Nanobody edits against a response regulatory domain-containing protein

The site on this target, a response regulatory domain-containing protein from the Patescibacteria group, mixes oily side chains with amides, charges and exposed backbone. A binder has to shield the oily parts from water while offering new hydrogen-bond partners to any polar groups it buries. All structures and binding effects here are model predictions, and experiments might show something different.

Target sequence: MPEKKTVLVIEDEPSLQEALKLKLGKAGVEVFTASSGEEALEVLKTLRPTLVSLDLLLPKINGLEVLRQIRQNPETANLPVIVVSVSGGNEKLRQAFSFNVVDYIIKSEYTIEEIVKKLKEVLKNL

Starting nanobody: QVQLVESGGGLVQAGGSLRLSCAASGFTFPIFNMYWYRQAPGKEREWVAAIDASNGRTEYADSVKGRFTISRDNAKNTVYLQMNSLKPEDTAVYYCYVISGDGYWGQGTQVTVSA

This is the structural model for those sequences.
């Protein structure tokens, strides 16, 4: 049997997190969630998802710091990460790019359905 | 099989220009960000430029901003790096890079800028 694709959704807003989990789950994707950067890094000690969906705007440690730690750890250095976040301006975009994100999705430019479609498209091609 | 093949490197005088190309295959090129990196002798590999898949947005390392331009042609599965106003400090092996499951590097193309 082919191995199921897995996504770690790192998002602190509960309704969006649950909506992504539900809609990706209906598509046969196994979804894990984290509501903070600290929780995400703890989960990543053992979980190797196919894709990480990362909101840069997180409580306490921010998503750029999560991304930096993912890239600095040899076990996760090449883990595919797609940013799904509000606009952070040119500097946050540049920093995310310097950490080799798969794509950067600005939430206000897409409906939830369009975000799910982009995540599914990336997963299908991983 | 993911393959990235850089070309266009060479020897050029300071102040000159070169255009690098990276032909990509073995993955769905249009949906992934593409990156250029470089590695000078005795130094660690460093990020140079990126181009966004969704919106075509570009970003650059401070050392090359204003002189280098990254672009992509999704019909040809090719990413480019136009390098203008070259300096001896730009001498390096240039690599294109993608994360499309794992991280994949090209073999690199040498750029040498003489004084």
């Amino acid at each position: 049997m082919p191995e199921k694709k897995t996504v770690l959704v790192i998002e602190d807003e509960p309704s969006l997190q649950e909506a992504l989990k539900l809609k990706l789950g209906k598509a046969g994707v196994e979804v894990f969630t984290a509501s903070s950067g600290e929780e995400a890094l703890e989960v990543l000690k053992t979980l190797r998802p196919t894709l990480v969906s990362l909101d840069l705007l997180l409580p306490k440690i921010n998503g750029l710091e999560v991304l930096r730690q993912i890239r600095q750890n040899p076990e996760t250095a090449n883990l595919p990460v797609i940013v799904v976040s509000v606009s952070g301006g040119n500097e946050k975009l540049r920093q995310a790019f310097s950490f080799n994100v798969v794509d950067y999705i600005i939430k206000s430019e897409y409906t939830i359905e369009e975000i799910v479609k982009k995540l599914k498209e990336v997963l299908k091609n991983l | 099989q993911v393959q990235l093949v850089e070309s266009g490197g060479g020897l050029v005088q300071a102040g000159g220009s070169l255009r690098l190309s990276c032909a990509a295959s073995g993955f769905t090129f249009p949906i992934f960000n593409m990156y250029w990196y470089r590695q000078a002798p005795g130094k660690e590999r460093e990020w140079v430029a990126a181009i966004d898949a969704s919106n075509g947005r570009t970003e650059y390392a401070d050392s090359v901003k204003g002189r280098f331009t990254i672009s992509r042609d999704n019909a040809k599965n090719t990413v480019y790096l136009q390098m203008n106003s070259l300096k001896p400090e730009d001498t390096a092996v240039y690599y294109c890079y993608v994360i499309s499951g794992d991280g994949y590097w090209g073999q690199g193309t040498q750029v040498t800028v003489s004084a």

Residues are numbered sequentially along each chain, not by an antibody scheme. The nanobody meets the target with its binding loops, CDR1, CDR2 and CDR3, and with part of its framework. Each round makes an edit to the template, meaning the best design so far, and is judged against it.

Round 1 makes the edit I99V in CDR3, and the modelled interaction gets weaker. The binder's Ile99 rests against Asn78, Pro80 and Asn100 in the target's loops, whereas valine keeps only Pro80. Valine is just one carbon smaller, which suggests that isoleucine's extra reach helps it span these loops. Ile99 stays.

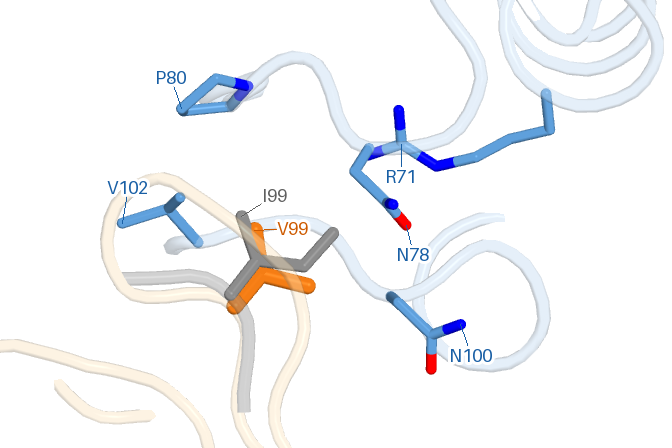
The I99V edit, with the old side chain in gray, the new one in orange and target residues, including Asn78, Pro80 and Asn100, in blue. The close-ups each come from a single predicted structure, whose polar contacts are dashed; the text counts only contacts that most of the models share.

In round 2, G103L in CDR3 makes the modelled interaction much weaker. The binder's Gly103 only grazes target Asn78, and with leucine the nanobody cannot be placed reliably on the target. There may be no room for a side chain, or the loop may need glycine's backbone freedom. The edit is dropped.

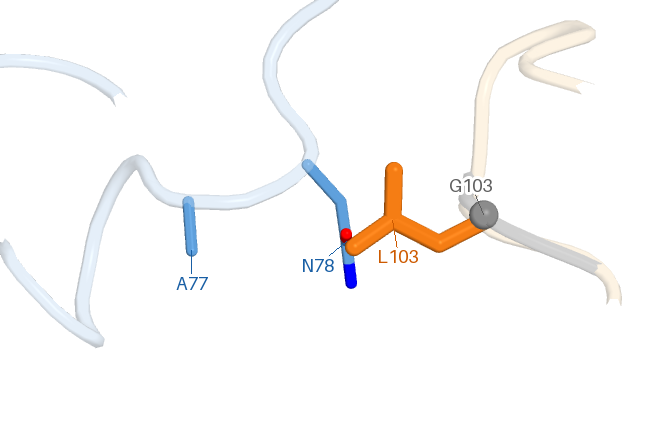
G103L laid onto the template's pose, beside target Ala77 and Asn78.

Round 3 tries I31S in CDR1, and the predicted interaction weakens sharply. The binder's Ile31 lies against target Glu121, Val122 and Asn125, while the serine variant has no dependable structure for the complex. A small polar side chain probably cannot cover the surface that isoleucine does. The template keeps Ile31.

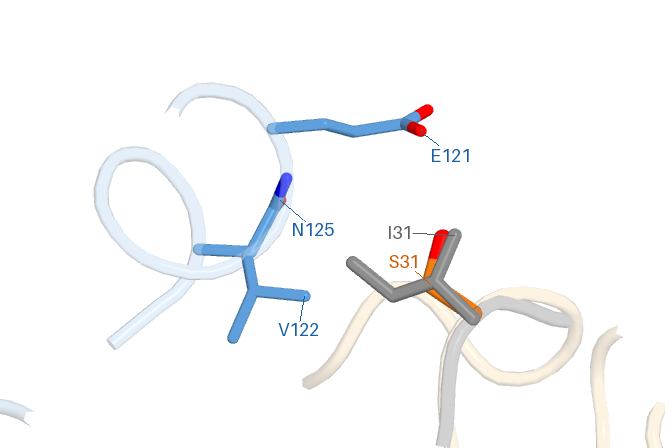
I31S overlaid on the template's pose, with target Glu121, Val122 and Asn125.

Next door in CDR1, round 4 makes F32S, which gives a far weaker modelled interaction. The binder's Phe32 sets its ring against target Val102, Asn125 and Leu126, a largely hydrophobic patch. With serine the binding position becomes uncertain, plausibly because little is left to fill that patch. Phe32 is retained.

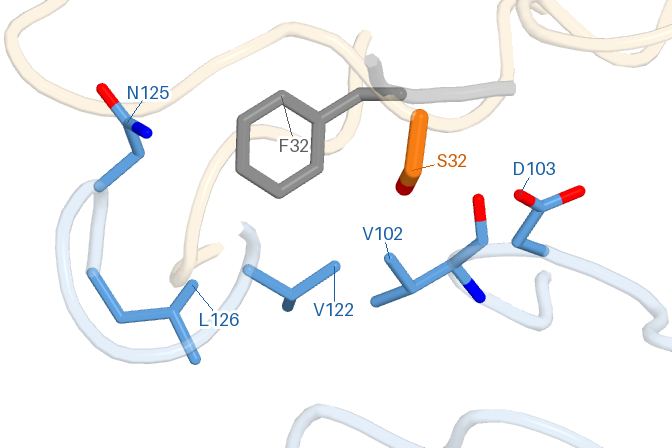
F32S placed on the template's pose, among target Val102, Asn125 and Leu126.

Round 5 brings Y97M to CDR3, and the modelled interaction is about unchanged. The binder's Tyr97 hydrogen-bonds to target Asn78 and leans on Asn100. Methionine keeps the Asn100 contact and gives up the hydrogen bond, so that bond seems to add little, or methionine makes up for it. With no clear gain, Tyr97 stays.

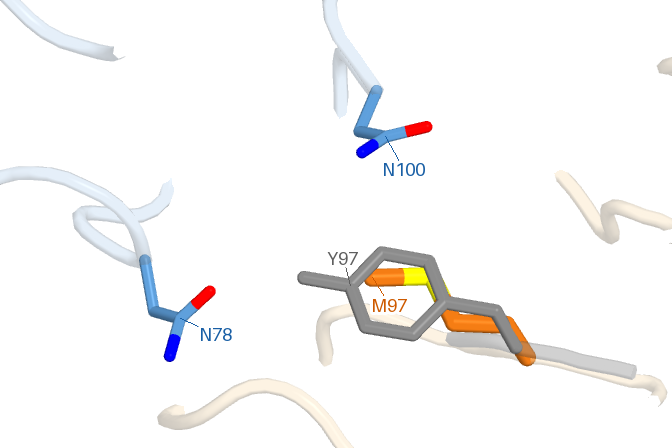
Y97M beside target Asn78 and Asn100.

With S54A in CDR2, round 6 greatly weakens the modelled interaction. The binder's Ser54 hydrogen-bonds to target Asp103 and Lys118 through its hydroxyl, and to Asp103 through its backbone. Alanine removes just the hydroxyl, yet the variant has no trustworthy placement. A polar partner for these charged residues appears to matter in this template, which keeps its serine.

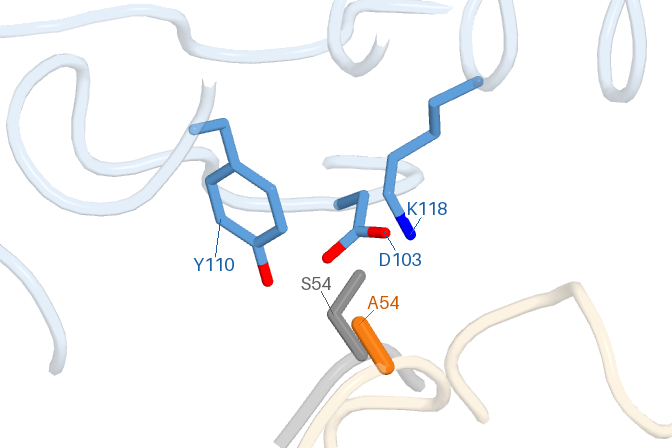
S54A with target Asp103, Tyr110 and Lys118.

Round 7 tests N33L in CDR1, and the predicted interaction becomes much weaker. The binder's Asn33 hydrogen-bonds to the backbone of target Val101, and it both touches Val102 and pairs with it backbone to backbone. Leucine is similar in size, but its side chain cannot hydrogen-bond. That may be why the variant finds no convincing fit, and it is set aside.

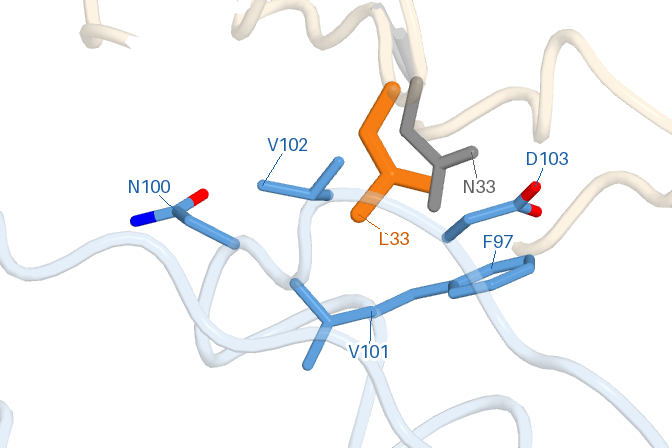
N33L laid onto the template's pose, near target Phe97, Val101 and Val102.

Round 8 makes E59Y in CDR2, and the modelled interaction gets stronger. The binder's Glu59 lies against Arg94 and Phe97 on a target helix. Tyrosine keeps both and also reaches Leu93, and its broad ring probably suits these nonpolar surfaces, including the stem of the arginine, better than a carboxylate does.

Contacts shift elsewhere too. Binder Asn33 now touches target Phe97, and binder Ile99 reaches target Val102. Meanwhile the binder's Ile31 loses target Glu121, its Phe32 loses target Val102, and its Asn33 gives up the backbone pairing with Val102. The design carrying E59Y becomes the template.

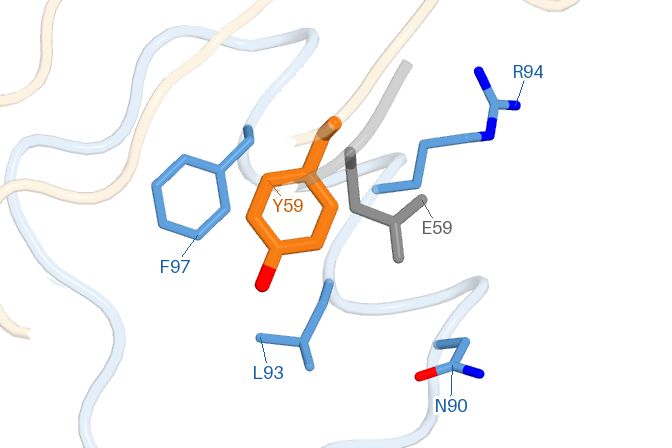
E59Y alongside target Leu93, Arg94 and Phe97.

In round 9, I99T in CDR3 leaves the modelled interaction far weaker. In this template the binder's Ile99 contacts target Asn78, Pro80, Asn100 and Val102, while the threonine complex is too uncertain to read. Threonine is shorter, like valine, and also polar, so both results point to a need for nonpolar bulk of sufficient length. Ile99 remains.

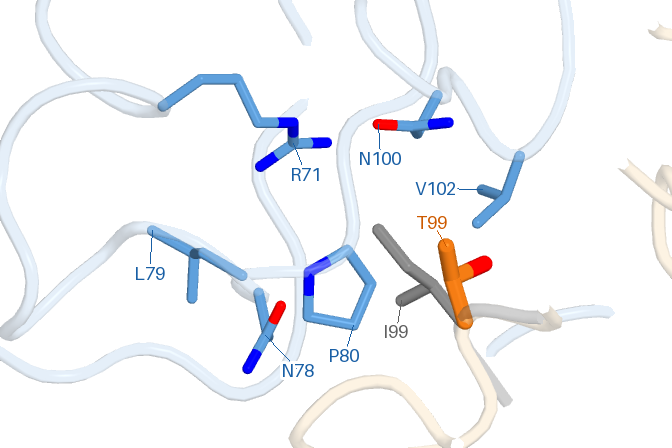
I99T overlaid on the template's pose, with target Asn78, Pro80, Asn100 and Val102.

Round 10 puts I31H into CDR1, and the predicted interaction loses much of its strength. The binder's Ile31 now rests only on target Asn125, yet histidine leaves the nanobody without a reliable position. Since this larger residue fares badly just as serine does, lost volume is unlikely to be the whole explanation, and shape or polarity may count. The edit is discarded.

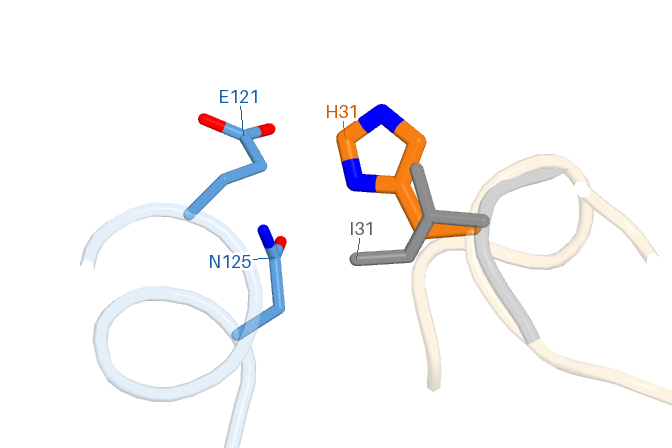
I31H placed on the template's pose, next to target Glu121 and Asn125.

Round 11 repeats G103L in CDR3, now alongside Tyr59, and the modelled interaction is again much weaker. The binder's Gly103 still just brushes target Asn78, and the leucine variant again cannot be positioned with confidence. The change in CDR2 evidently does not relieve the problem, so glycine stays.

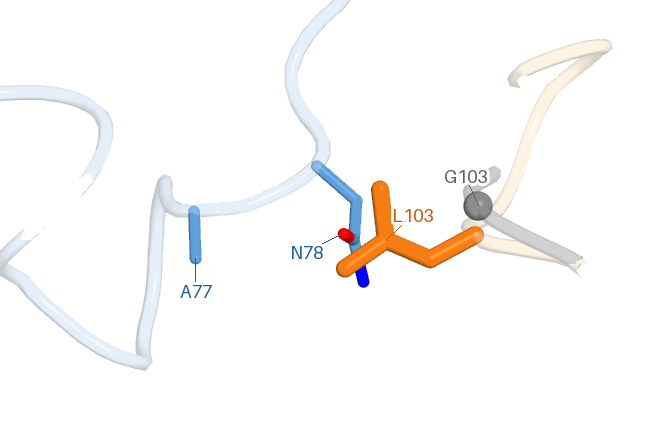
G103L laid onto the current template's pose, near target Ala77 and Asn78.

Round 12 tries I31L in CDR1, and the modelled interaction weakens greatly. Leucine keeps isoleucine's contact with target Asn125 and adds Glu121. The binder's Phe32 and Asn33 also regain contact with target Val102, including the backbone pairing made by Asn33. These contacts do not explain the loss. One possibility is that isoleucine's branch next to the backbone, which serine, histidine and leucine all lack, helps shape CDR1. Ile31 is kept.

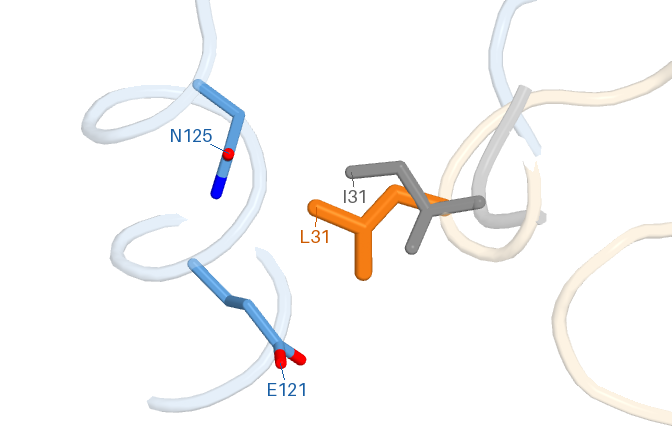
I31L with target Glu121 and Asn125.

D102I, the CDR3 edit of round 13, makes the predicted interaction far weaker. The binder's Asp102 hydrogen-bonds to target Asn78, which an isoleucine side chain cannot do, and the variant's placement is doubtful. Losing that bond, putting an oily group in a polar spot, or both could be responsible. The template is unchanged.

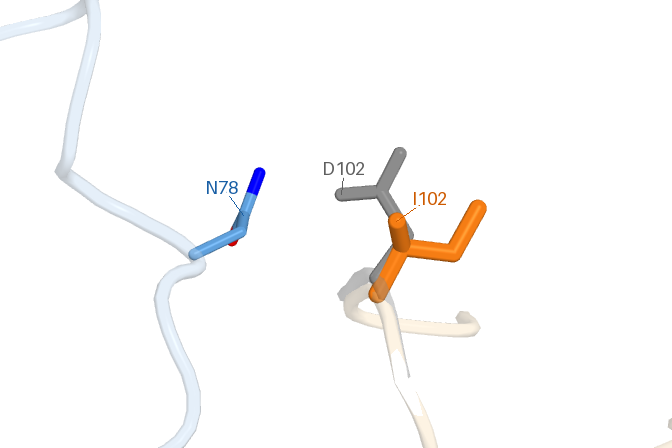
D102I beside target Asn78.

Round 14 introduces G101Y in CDR3, and a much weaker modelled interaction follows. The binder's Gly101 makes only glancing contact with target Asn78, Pro80 and Leu126, and tyrosine yields no dependable complex. The ring may crowd the target or force the loop into another shape. The edit is not carried forward.

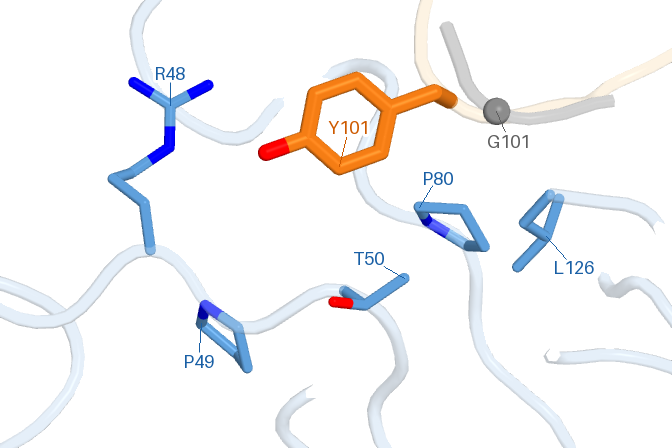
G101Y among target Arg48, Pro49, Thr50, Pro80 and Leu126.

In round 15, N33W in CDR1 sharply weakens the modelled interaction. The binder's Asn33 touches target Phe97 and hydrogen-bonds to the backbone of Val101, while the tryptophan variant cannot be placed reliably. Together with the leucine result, this suggests that a compact polar group suits this stretch of backbone better than added hydrophobic surface. Asn33 stays.

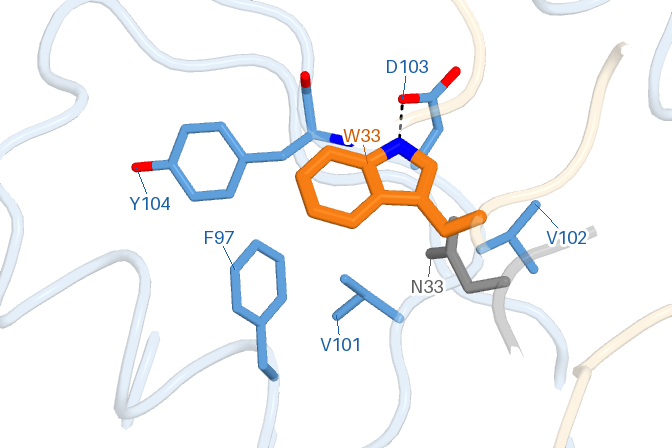
N33W with target Phe97, Val101 and Val102.

Round 16 makes G101E in CDR3, and the predicted interaction comes out far weaker. Where the binder's Gly101 skims target Asn78, Pro80 and Leu126, glutamate leaves the binding position unresolved. A charge near nonpolar residues could be costly, but tyrosine also fares badly, so limited space or a need for glycine's flexibility is the simpler inference. Gly101 is retained.

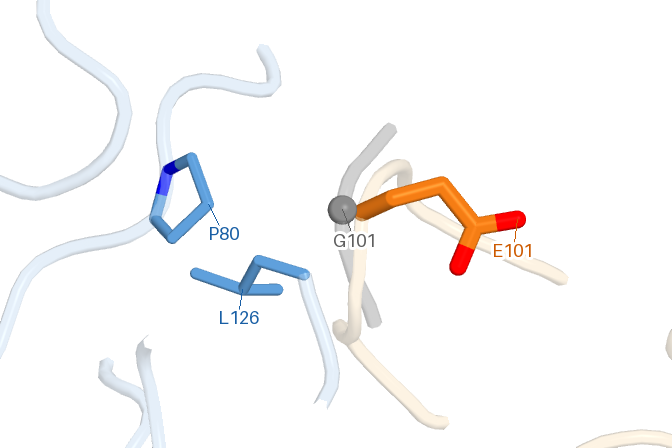
G101E next to target Pro80 and Leu126.

Round 17 tests Y35S in CDR1, and the modelled interaction becomes stronger. The binder's Tyr35 lies against target Phe97 and Asn100 and hydrogen-bonds to the backbone of Val101. Serine trades all of this for a hydrogen bond to Asn100. The binder's framework residue Tyr37 also settles against target Asn100, while binder Ile99 loses touch with target Val102. Removing the ring may relieve crowding and let the nanobody fit more closely around Asn100. Y35S joins the template.

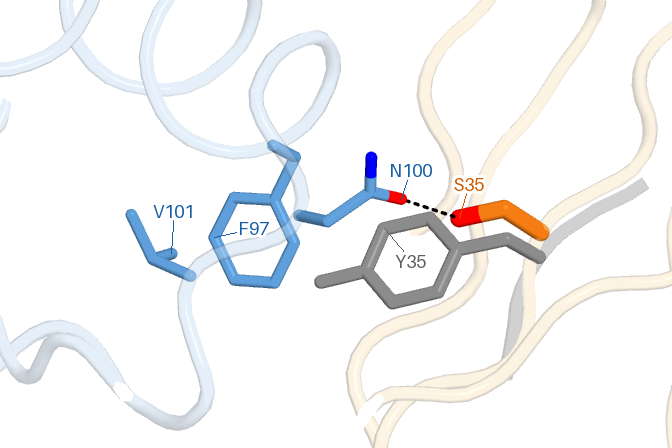
Y35S with target Phe97, Asn100 and Val101.

The best design overall carries E59Y and Y35S. Its modelled interaction is much stronger than that of the starting nanobody, and its interface is predicted with confidence.

Final nanobody: QVQLVESGGGLVQAGGSLRLSCAASGFTFPIFNMSWYRQAPGKEREWVAAIDASNGRTYYADSVKGRFTISRDNAKNTVYLQMNSLKPEDTAVYYCYVISGDGYWGQGTQVTVSA

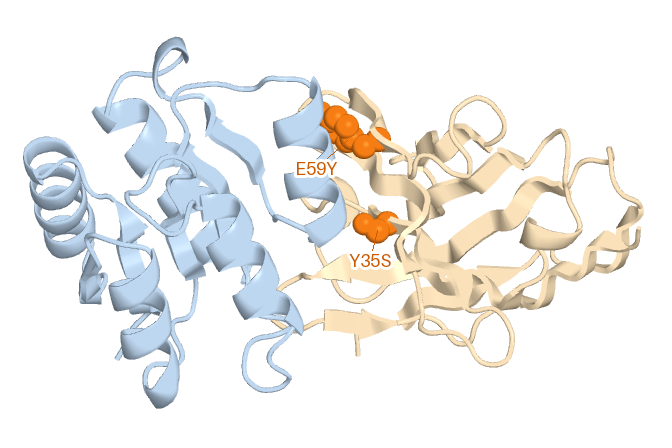
The whole final complex, with the target in pale blue, the binder in pale orange and the side chains changed by Y35S and E59Y as orange spheres.

Against this target, the predictions favor nonpolar cover on the oily patches. An aromatic ring at binder position 59 suits the helical face of target Leu93, Arg94 and Phe97. Binder Phe32 covers target Val102, Asn125 and Leu126, and binder Ile99 spans target Asn78, Pro80 and Asn100. At binder position 31, beside target Asn125, isoleucine is preferred to every replacement tried, even leucine.

At the polar spots, the predictions mostly favor compact hydrogen-bonding side chains: binder Asn33 against the backbone of target Val101 and Val102, binder Ser35 joining Tyr37 at target Asn100, and binder Asp102 at target Asn78. The binder's Ser54 is favored over alanine in the starting design, although it is not among the final contacts. Binder position 97 accepts methionine about as well as tyrosine. The binder's Asp52 remains near the like charge of target Asp103, and the effect of changing it is untested.

The edits to avoid, on these predictions, are those that shrink the binder's Phe32 or Ile99, replace its Ile31, make its Asn33, Ser54 or Asp102 hydrophobic, or put sizeable side chains on its Gly101 or Gly103. The modelled interaction appears to depend more on the shape and polarity of each side chain than on how many target residues it touches.